The site on this target, an NYN domain-containing protein from Suessiales, posed a problem of mixed chemistry. Its helices presented methionines, leucines and alanines among charged glutamates, lysines and arginine, so a binder had to cover a greasy surface while accommodating the charges around it.

Target sequence: MAKRCTLLMDSDVHGPPSWPVALEVVRSEGSLVSASIFIAEGTGFTMDTDWGKRLQELGIEPKVVPAKEASIELCAEAMRLVMEEDVNVVCLAVKEDDFATLSQKLRTAGNTAGKQFSILEIGSLGDS

The starting design was a helical minibinder of 63 residues: RNKKLRERFIEKFEENFKEYYEKKYAKAREKGEPFSLEEIEKGLEGDRPKFRKIFKVFLDFFP

This is the structural model for those sequences.
């Protein structure tokens, strides 16, 4: 059976050029069952913006979150997906430096539960 | 400052799993208070022990 995969992205790190690359990486792991991007409120984002239209085109769900709380929301959503949605592979498109210590411990803890966590090493163009 | 981020994570986790914990902690929920860390860990330990380690890793990210 194909692995059930999800993509969780922090918009502060990965702008639009990175989004289709991240999707391709996750789809190589198995069946992509969801993809979300966490966008800080107060940025002017709406579904009618260029970002909104591109996200809709790519099938990525925007989640608007309080400023500076993207990592909190991302981690909480990861727990929900592995516990409630039977997700097997969680790919995190986040700033690697901020999550470097987390990544090894998370992979180890995930493996004991039969869950794969990967922090994606995608070049960031976060300018847009 | 770090305690604020940690408590925000606990709050968001609890928001995502209110239904899961509601039966287990009904009296605490009658007061409308969020679950404490100890309540969350005990719930995971008893019902979902394989996910407890993942929760602890995320929790420690927010010291």
């Amino acid at each position: 059976m194909a692995k059930r995969c999800t993509l969780l992205m922090d918009s502060d790190v990965h702008g639009p050029p990175s989004w289709p690359v991240a999707l391709e990486v996750v789809r190589s792991e198995g069946s992509l069952v969801s993809a979300s991007i966490f966008i800080a409120e107060g940025t002017g984002f709406t579904m009618d913006t260029d970002w909104g239209k591109r996200l809709q085109e790519l099938g990525i769900e925007p989640k608007v979150v309080p400023a500076k709380e993207a990592s909190i929301e991302l981690c909480a959503e990861a727990m929900r997906l592995v516990m409630e949605e039977d997700v097997n592979v969680v790919c995190l498109a986040v700033k690697e430096d901020d999550f470097a210590t987390l990544s090894q411990k998370l992979r180890t803890a995930g493996n004991t539960a039969g869950k794969q966590f990967s922090i994606l090493e995608i070049g960031s163009l976060g300018d847009s | 400052r770090n305690k604020k981020l940690r408590e925000r994570f606990i709050e968001k986790f609890e928001e995502n799993f209110k239904e899961y914990y509601e039966k287990k902690y009904a009296k605490a929920r009658e007061k409308g208070e969020p679950f404490s860390l100890e309540e969350i860990e005990k719930g995971l330990e008893g019902d979902r022990p394989k996910f407890r380690k993942i929760f602890k890793v995320f929790l420690d990210f927010f010291p």

Every structure and binding outcome here was computed, and nothing was measured. Each design was made from the best one so far, called the template. All changes were in the binder, and all residues numbered above 63 belong to the target.

The first design changed phenylalanine 17 to tyrosine and phenylalanine 58 to lysine, and its predicted binding was far weaker than the template's. No reliable pose emerged. Phe17, in the first helix, had covered the target's Met79, Arg80, Met83 and Glu84, while Phe58, in the third, sat among Cys75, Ala78, Met79, Leu102 and Leu106. Burying a charge there was probably costly, though the tyrosine may have contributed.

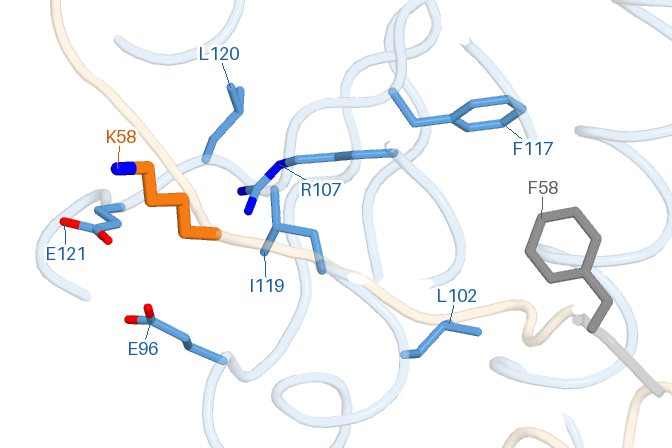
Phenylalanine 58 to lysine, overlaid on the template's pose near target Leu102 and Phe117, with the old side chain gray, the new one orange and target residues blue. Each close-up shows one of several predicted models, with close polar atoms joined by dashes; some don't hold up in repeat predictions, and the text doesn't count them.

With glycine 46 changed to arginine, the binder was predicted to be superior. Neither residue kept a steady contact with the target, so the interface did not explain the gain. Replacing flexible glycine may have steadied the second helix. This design became the template.

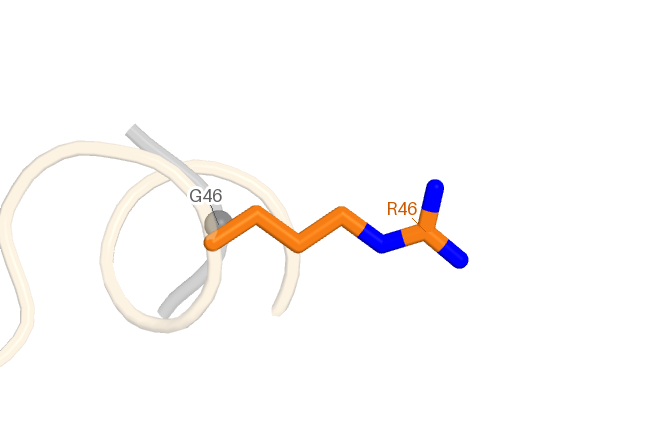
Glycine 46 to arginine, with no target residue close enough to draw.

A design changing tyrosine 20 to threonine, lysine 53 to glutamate and valine 57 to isoleucine was set against the template, and its computed binding was inferior. Position 20 had no steady contact either way, position 53 still grazed the target's Ala109 but no longer Thr112, and Ile57 kept valine's contacts with Leu102, Lys105 and Leu106. Elsewhere, binder Arg48 gained Met83, Phe61 gained Cys75 and Ile54 lost Gly110. These shifts revealed no clear cause.

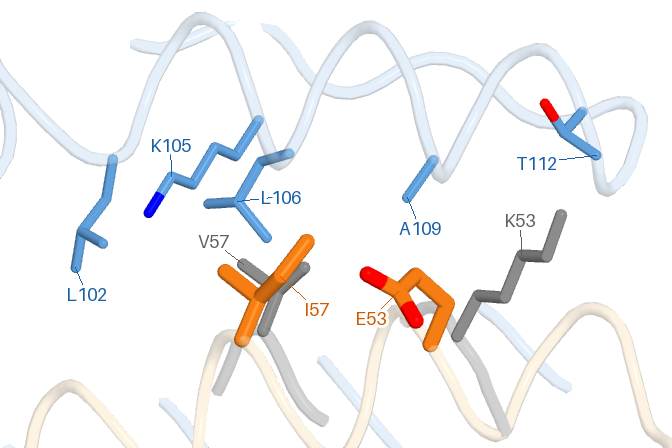
Valine 57 to isoleucine and lysine 53 to glutamate, with target Leu102, Lys105, Leu106, Ala109 and Thr112.

On changing lysine 50 to arginine and phenylalanine 58 to tyrosine, predicted binding went down sharply, and the pose became uncertain. Lys50 had rested against the target's Ala113. Arginine preserved its charge, whereas tyrosine brought a hydroxyl to the nonpolar pocket around Phe58, making it the likelier, but unproven, culprit.

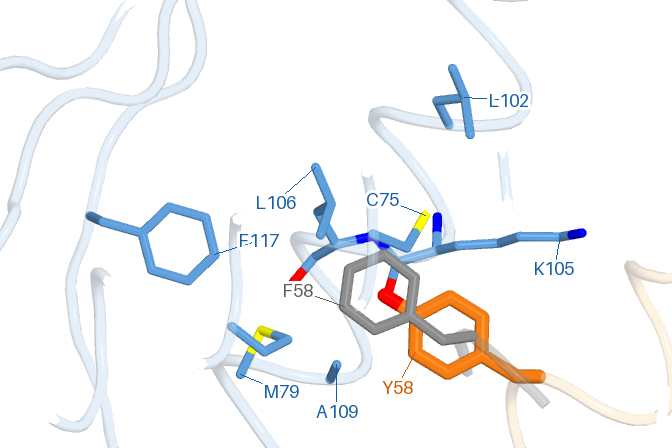
Phenylalanine 58 to tyrosine, with target Cys75, Met79, Leu102, Leu106 and Phe117.

Changing arginine 48 to glycine and phenylalanine 51 to methionine gave weaker modelled binding than the template's. Glycine gave up the hydrogen bond from the binder's loop to the backbone of target Met83. Met51 kept Met83 and Lys115 but lost Ala113. New contacts, from binder Phe9 to Ile72 and Tyr20 to Glu84, apparently did not compensate.

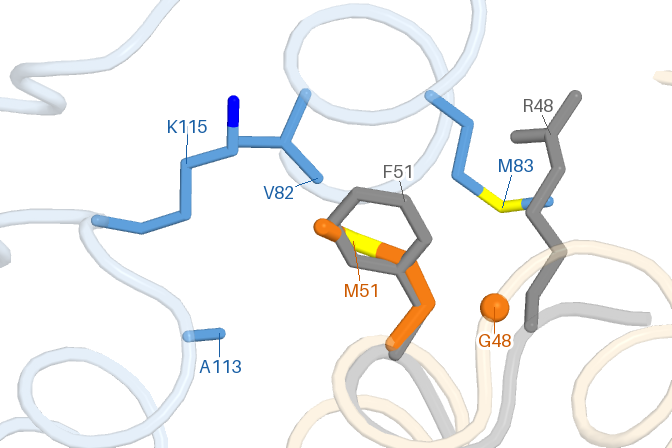
Phenylalanine 51 to methionine and arginine 48 to glycine, with target Val82, Met83, Ala113 and Lys115.

With phenylalanine 9 changed to tryptophan and valine 57 to leucine, the binder was expected to be far inferior and could not be placed reliably. Phe9 had lain against the target's Cys75 and Ala76, where a larger ring may not have fitted. Leucine also altered the shape presented to Leu102, Lys105 and Leu106.

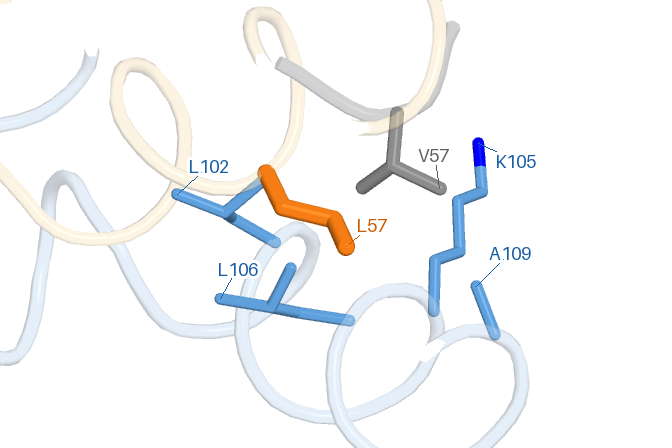
Valine 57 to leucine, overlaid on the template's pose beside target Leu102, Lys105, Leu106 and Ala109.

The design changing only phenylalanine 58 to methionine was compared with the template, and its predicted binding was far inferior, with no dependable pose. The ring had filled the space between the target's Cys75, Ala78, Met79, Leu102, Leu106 and Phe117. Methionine is also hydrophobic, so this isolated change suggested that the pocket needed a broad, rigid shape as well as a nonpolar surface.

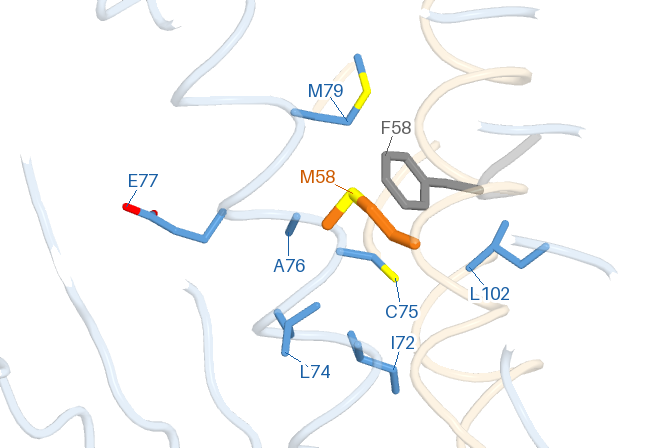
Phenylalanine 58 to methionine, overlaid on the template's pose near target Cys75, Ala76, Met79 and Leu102.

After changing phenylalanine 9 to leucine and phenylalanine 55 to glycine, computed binding fell steeply and the placement was doubtful. Leucine offered less surface to the target's Cys75 and Ala76. Glycine removed the ring that had touched Met79 and may also have loosened the third helix.

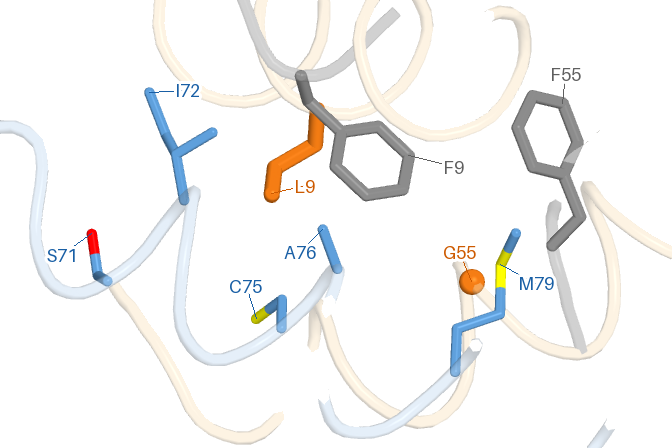
Phenylalanine 9 to leucine and phenylalanine 55 to glycine, with target Ile72, Cys75, Ala76 and Met79.

Changing phenylalanine 13 to leucine, lysine 50 to aspartate and valine 57 to tyrosine made predicted binding much weaker than the template's, leaving no credible pose. The design shrank the cover over the target's Met79 and Met83, reversed the charge beside Ala113 and added bulk near Leu106. Any of these could have been responsible.

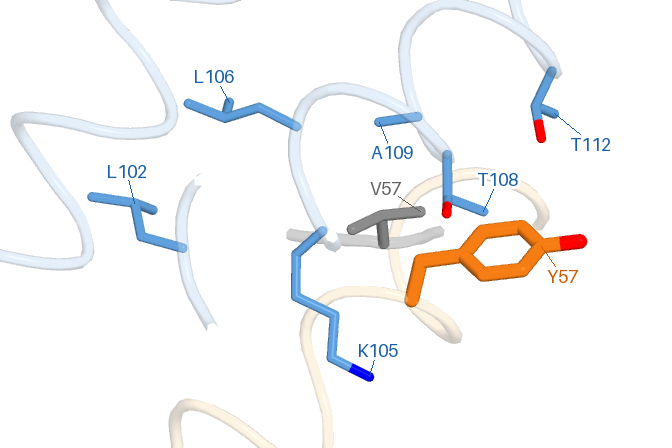
Valine 57 to tyrosine, with target Leu102, Lys105, Leu106 and Ala109.

With lysine 12 changed to glycine and isoleucine 54 to histidine, the modelled binder proved far inferior, its position unresolved. Lys12 had formed a salt bridge with the target's Glu73, which glycine could not make. Ile54 had nestled among Met79, Ala109, Gly110 and Phe117, a nonpolar patch probably ill suited to histidine's polar ring.

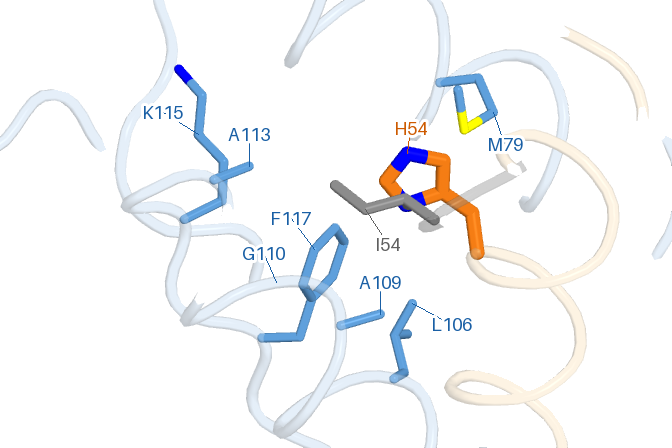
Isoleucine 54 to histidine, overlaid on the template's pose near target Met79, Ala109, Gly110 and Phe117.

A design changing arginine 8 to valine, phenylalanine 9 to arginine and phenylalanine 58 to glutamine was weighed against the template, and its expected binding was far inferior. It found no convincing pose. Valine could not keep Arg8's salt bridge to the target's Glu69, and polar side chains replaced rings on either side of Cys75, all plausible liabilities.

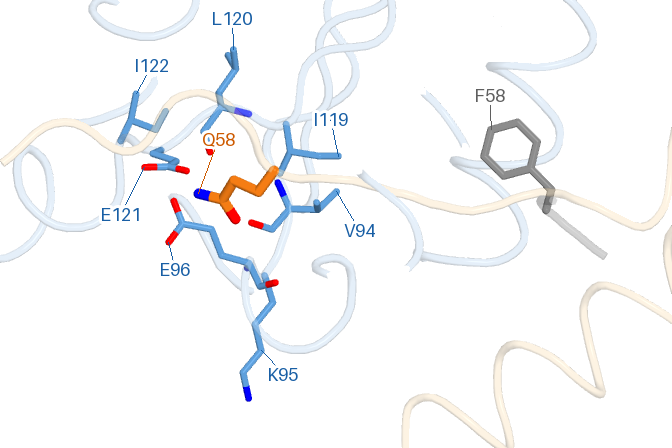
Phenylalanine 58 to glutamine, overlaid on the template's pose, with target Val94, Lys95, Glu96 and Ile119.

When the changes were lysine 53 to arginine and phenylalanine 55 to glycine, predicted binding dropped heavily, without a trustworthy pose. Lys53 had only brushed the target's Ala109 and Thr112, and arginine kept its charge. Suspicion therefore fell on losing Phe55 from Met79, although that change was never tested alone.

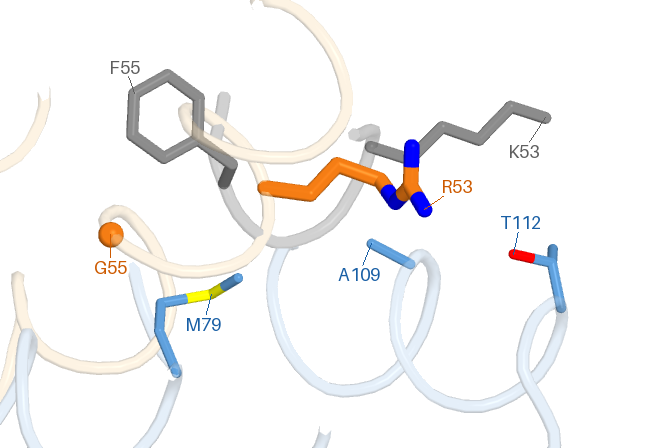
Lysine 53 to arginine and phenylalanine 55 to glycine, overlaid on the template's pose near target Met79, Ala109 and Thr112.

Changing asparagine 16 to valine gave far weaker computed binding than the template's, and no secure placement. In this template, Asn16 of the first helix only skimmed the target's Ala76, Arg80 and Glu84. Such light contacts did not explain so large a loss.

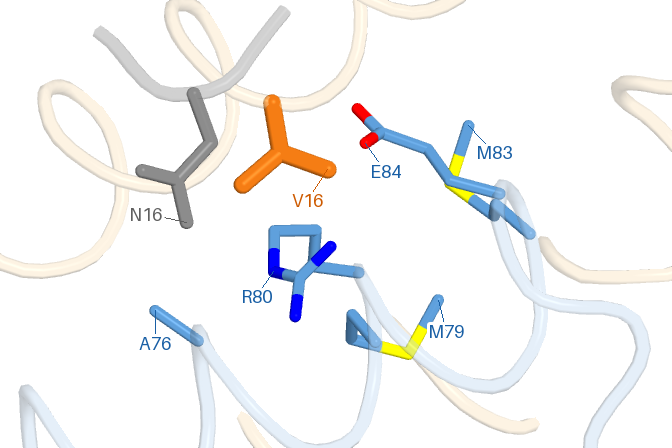
Asparagine 16 to valine, with target Ala76, Arg80 and Glu84.

With aspartate 60 changed to glutamine, the binder was predicted to be about equivalent. Asp60, in the third helix, had made no steady contact, while Gln60 formed a hydrogen bond to the target's Lys105. An exposed bond competes with water, which may be why it added little. The template stayed as it was.

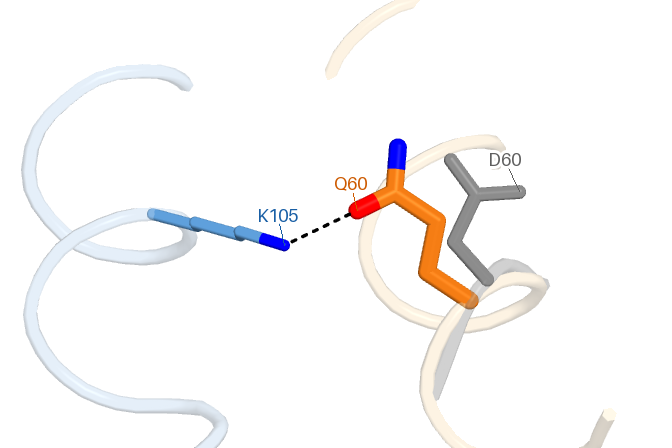
Aspartate 60 to glutamine, with target Lys105.

The design changing leucine 5 to glutamine was set beside the template, and its modelled binding was essentially indistinguishable. Gln5 leaned on the target's Ile72 as leucine had, and binder Arg48 gained contact with Met83. This end of the first helix seemed to tolerate a polar side chain, but the change was not kept at this point.

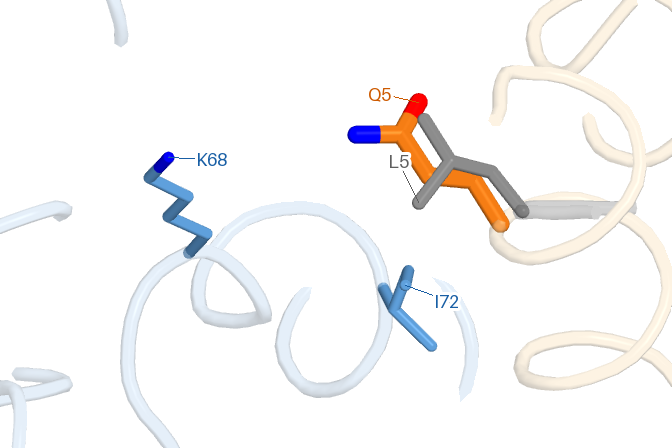
Leucine 5 to glutamine, with target Lys68 and Ile72.

On changing phenylalanine 51 to leucine and lysine 53 to glutamate, predicted binding went up. Leu51 kept the target's Met83 and reached Val82, giving up Ala113 and Lys115, while Glu53 only grazed Ala109. Branched leucine may have suited this nonpolar corner better than the ring. Glu53 had also appeared in an earlier, lower-ranked design, but neither change was isolated. Both entered the template.

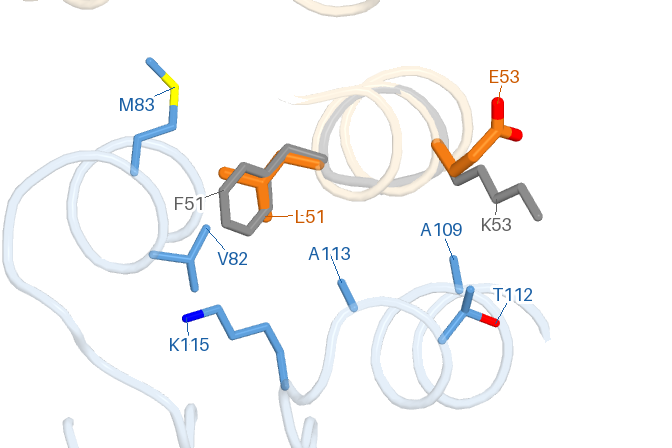
Phenylalanine 51 to leucine and lysine 53 to glutamate, with target Val82, Met83, Ala109 and Lys115.

Changing arginine 48 to serine, leucine 51 to proline and phenylalanine 61 to valine left expected binding far weaker than the template's, with the pose in doubt. Serine was probably too short to reach the backbone of target Met83, and proline can distort a helix. Valine also offered less surface to Phe99 and Leu102 than Phe61 had.

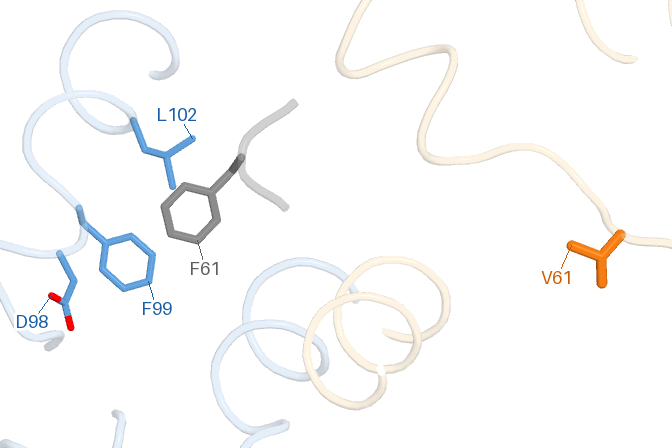
Phenylalanine 61 to valine, overlaid on the template's pose beside target Asp98, Phe99 and Leu102.

With leucine 5 changed to glutamine, asparagine 16 to valine and valine 57 to isoleucine, the binder was computed to be superior. Gln5 still met the target's Ile72, and Ile57 still met Lys105 and Leu106. Val16 stayed against Arg80 but lost the hydrogen bond that Asn16 made to the backbone of Ala76 in this template, and binder Ile54 lost Lys115. The contacts did not account for the gain. Since Val16 alone had fared very badly in an earlier template, its effect apparently depended on the surrounding sequence. All three changes were carried forward.

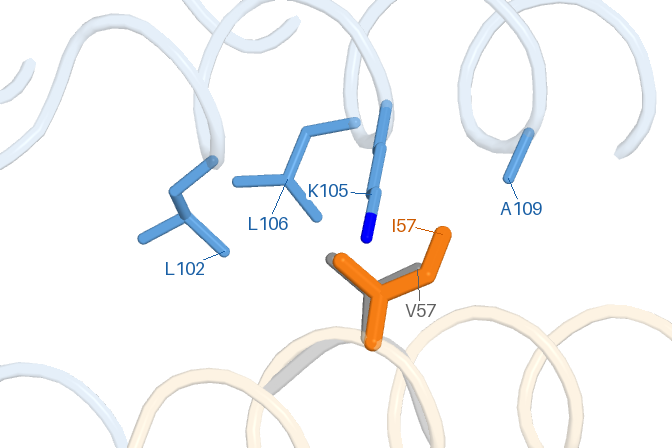
Valine 57 to isoleucine, with target Leu102, Lys105, Leu106 and Ala109.

A design changing phenylalanine 9 to leucine, tyrosine 20 to threonine and isoleucine 54 to leucine was matched against the template, and its predicted binding was far inferior, with no firm pose. Phe9 had covered the target's Ile72, Cys75 and Ala76. Tyr20 had by now settled against Met83, with a backbone hydrogen bond to Glu84, and Ile54 had fitted against Met79, Ala109 and Phe117. Reshaping these contacts together probably spoiled the fit.

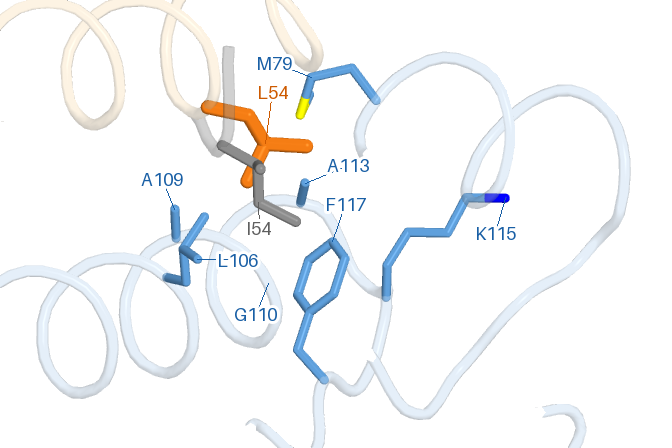
Isoleucine 54 to leucine, overlaid on the template's pose near target Met79, Ala109 and Phe117.

The best design thus carried Gln5, Val16, Arg46, Leu51, Glu53 and Ile57. It was predicted to bind far better than the start, with a confidently modelled interface.

Final sequence: RNKKQRERFIEKFEEVFKEYYEKKYAKAREKGEPFSLEEIEKGLERDRPKLREIFKIFLDFFP

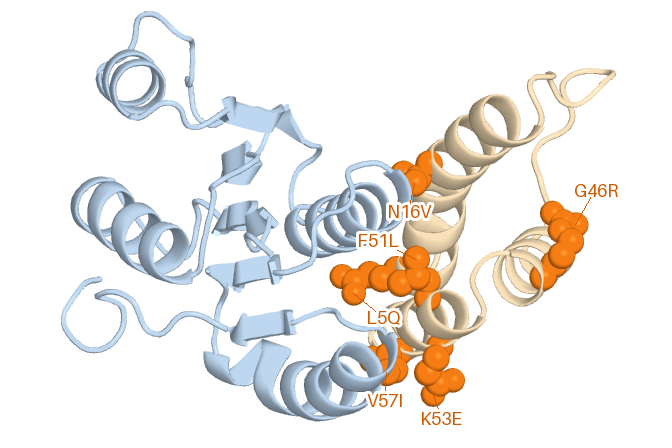
The final complex, with the target pale blue, the binder pale orange and the side chains that differ from the start as orange spheres.

The predictions favored a hydrophobic core around the target's Cys75, Met79, Met83, Leu102 and Leu106. The clearest preference was for phenylalanine at binder position 58, where even methionine fell short. Phenylalanines at 9, 13, 55 and 61 and isoleucine at 54 also appeared worth keeping, though they were only changed alongside other residues, and Phe62 covered the edge at the target's Ile72. The best design placed branched aliphatic side chains at 51 and 57.

At the rim, the favored models paired binder Arg8, Lys12 and Lys23 with the target's Glu69, Glu73 and Glu84, and used Arg48 to reach the backbone of Met83. They also favored arginine over glycine at 46, away from the interface. Positions 5 and 60 tolerated glutamine, while valine at 16 suited only one of the sequences tried. The predictions argued against polar or charged groups in the core, against shrinking or enlarging its rings, and against glycine or proline in the helices facing the target.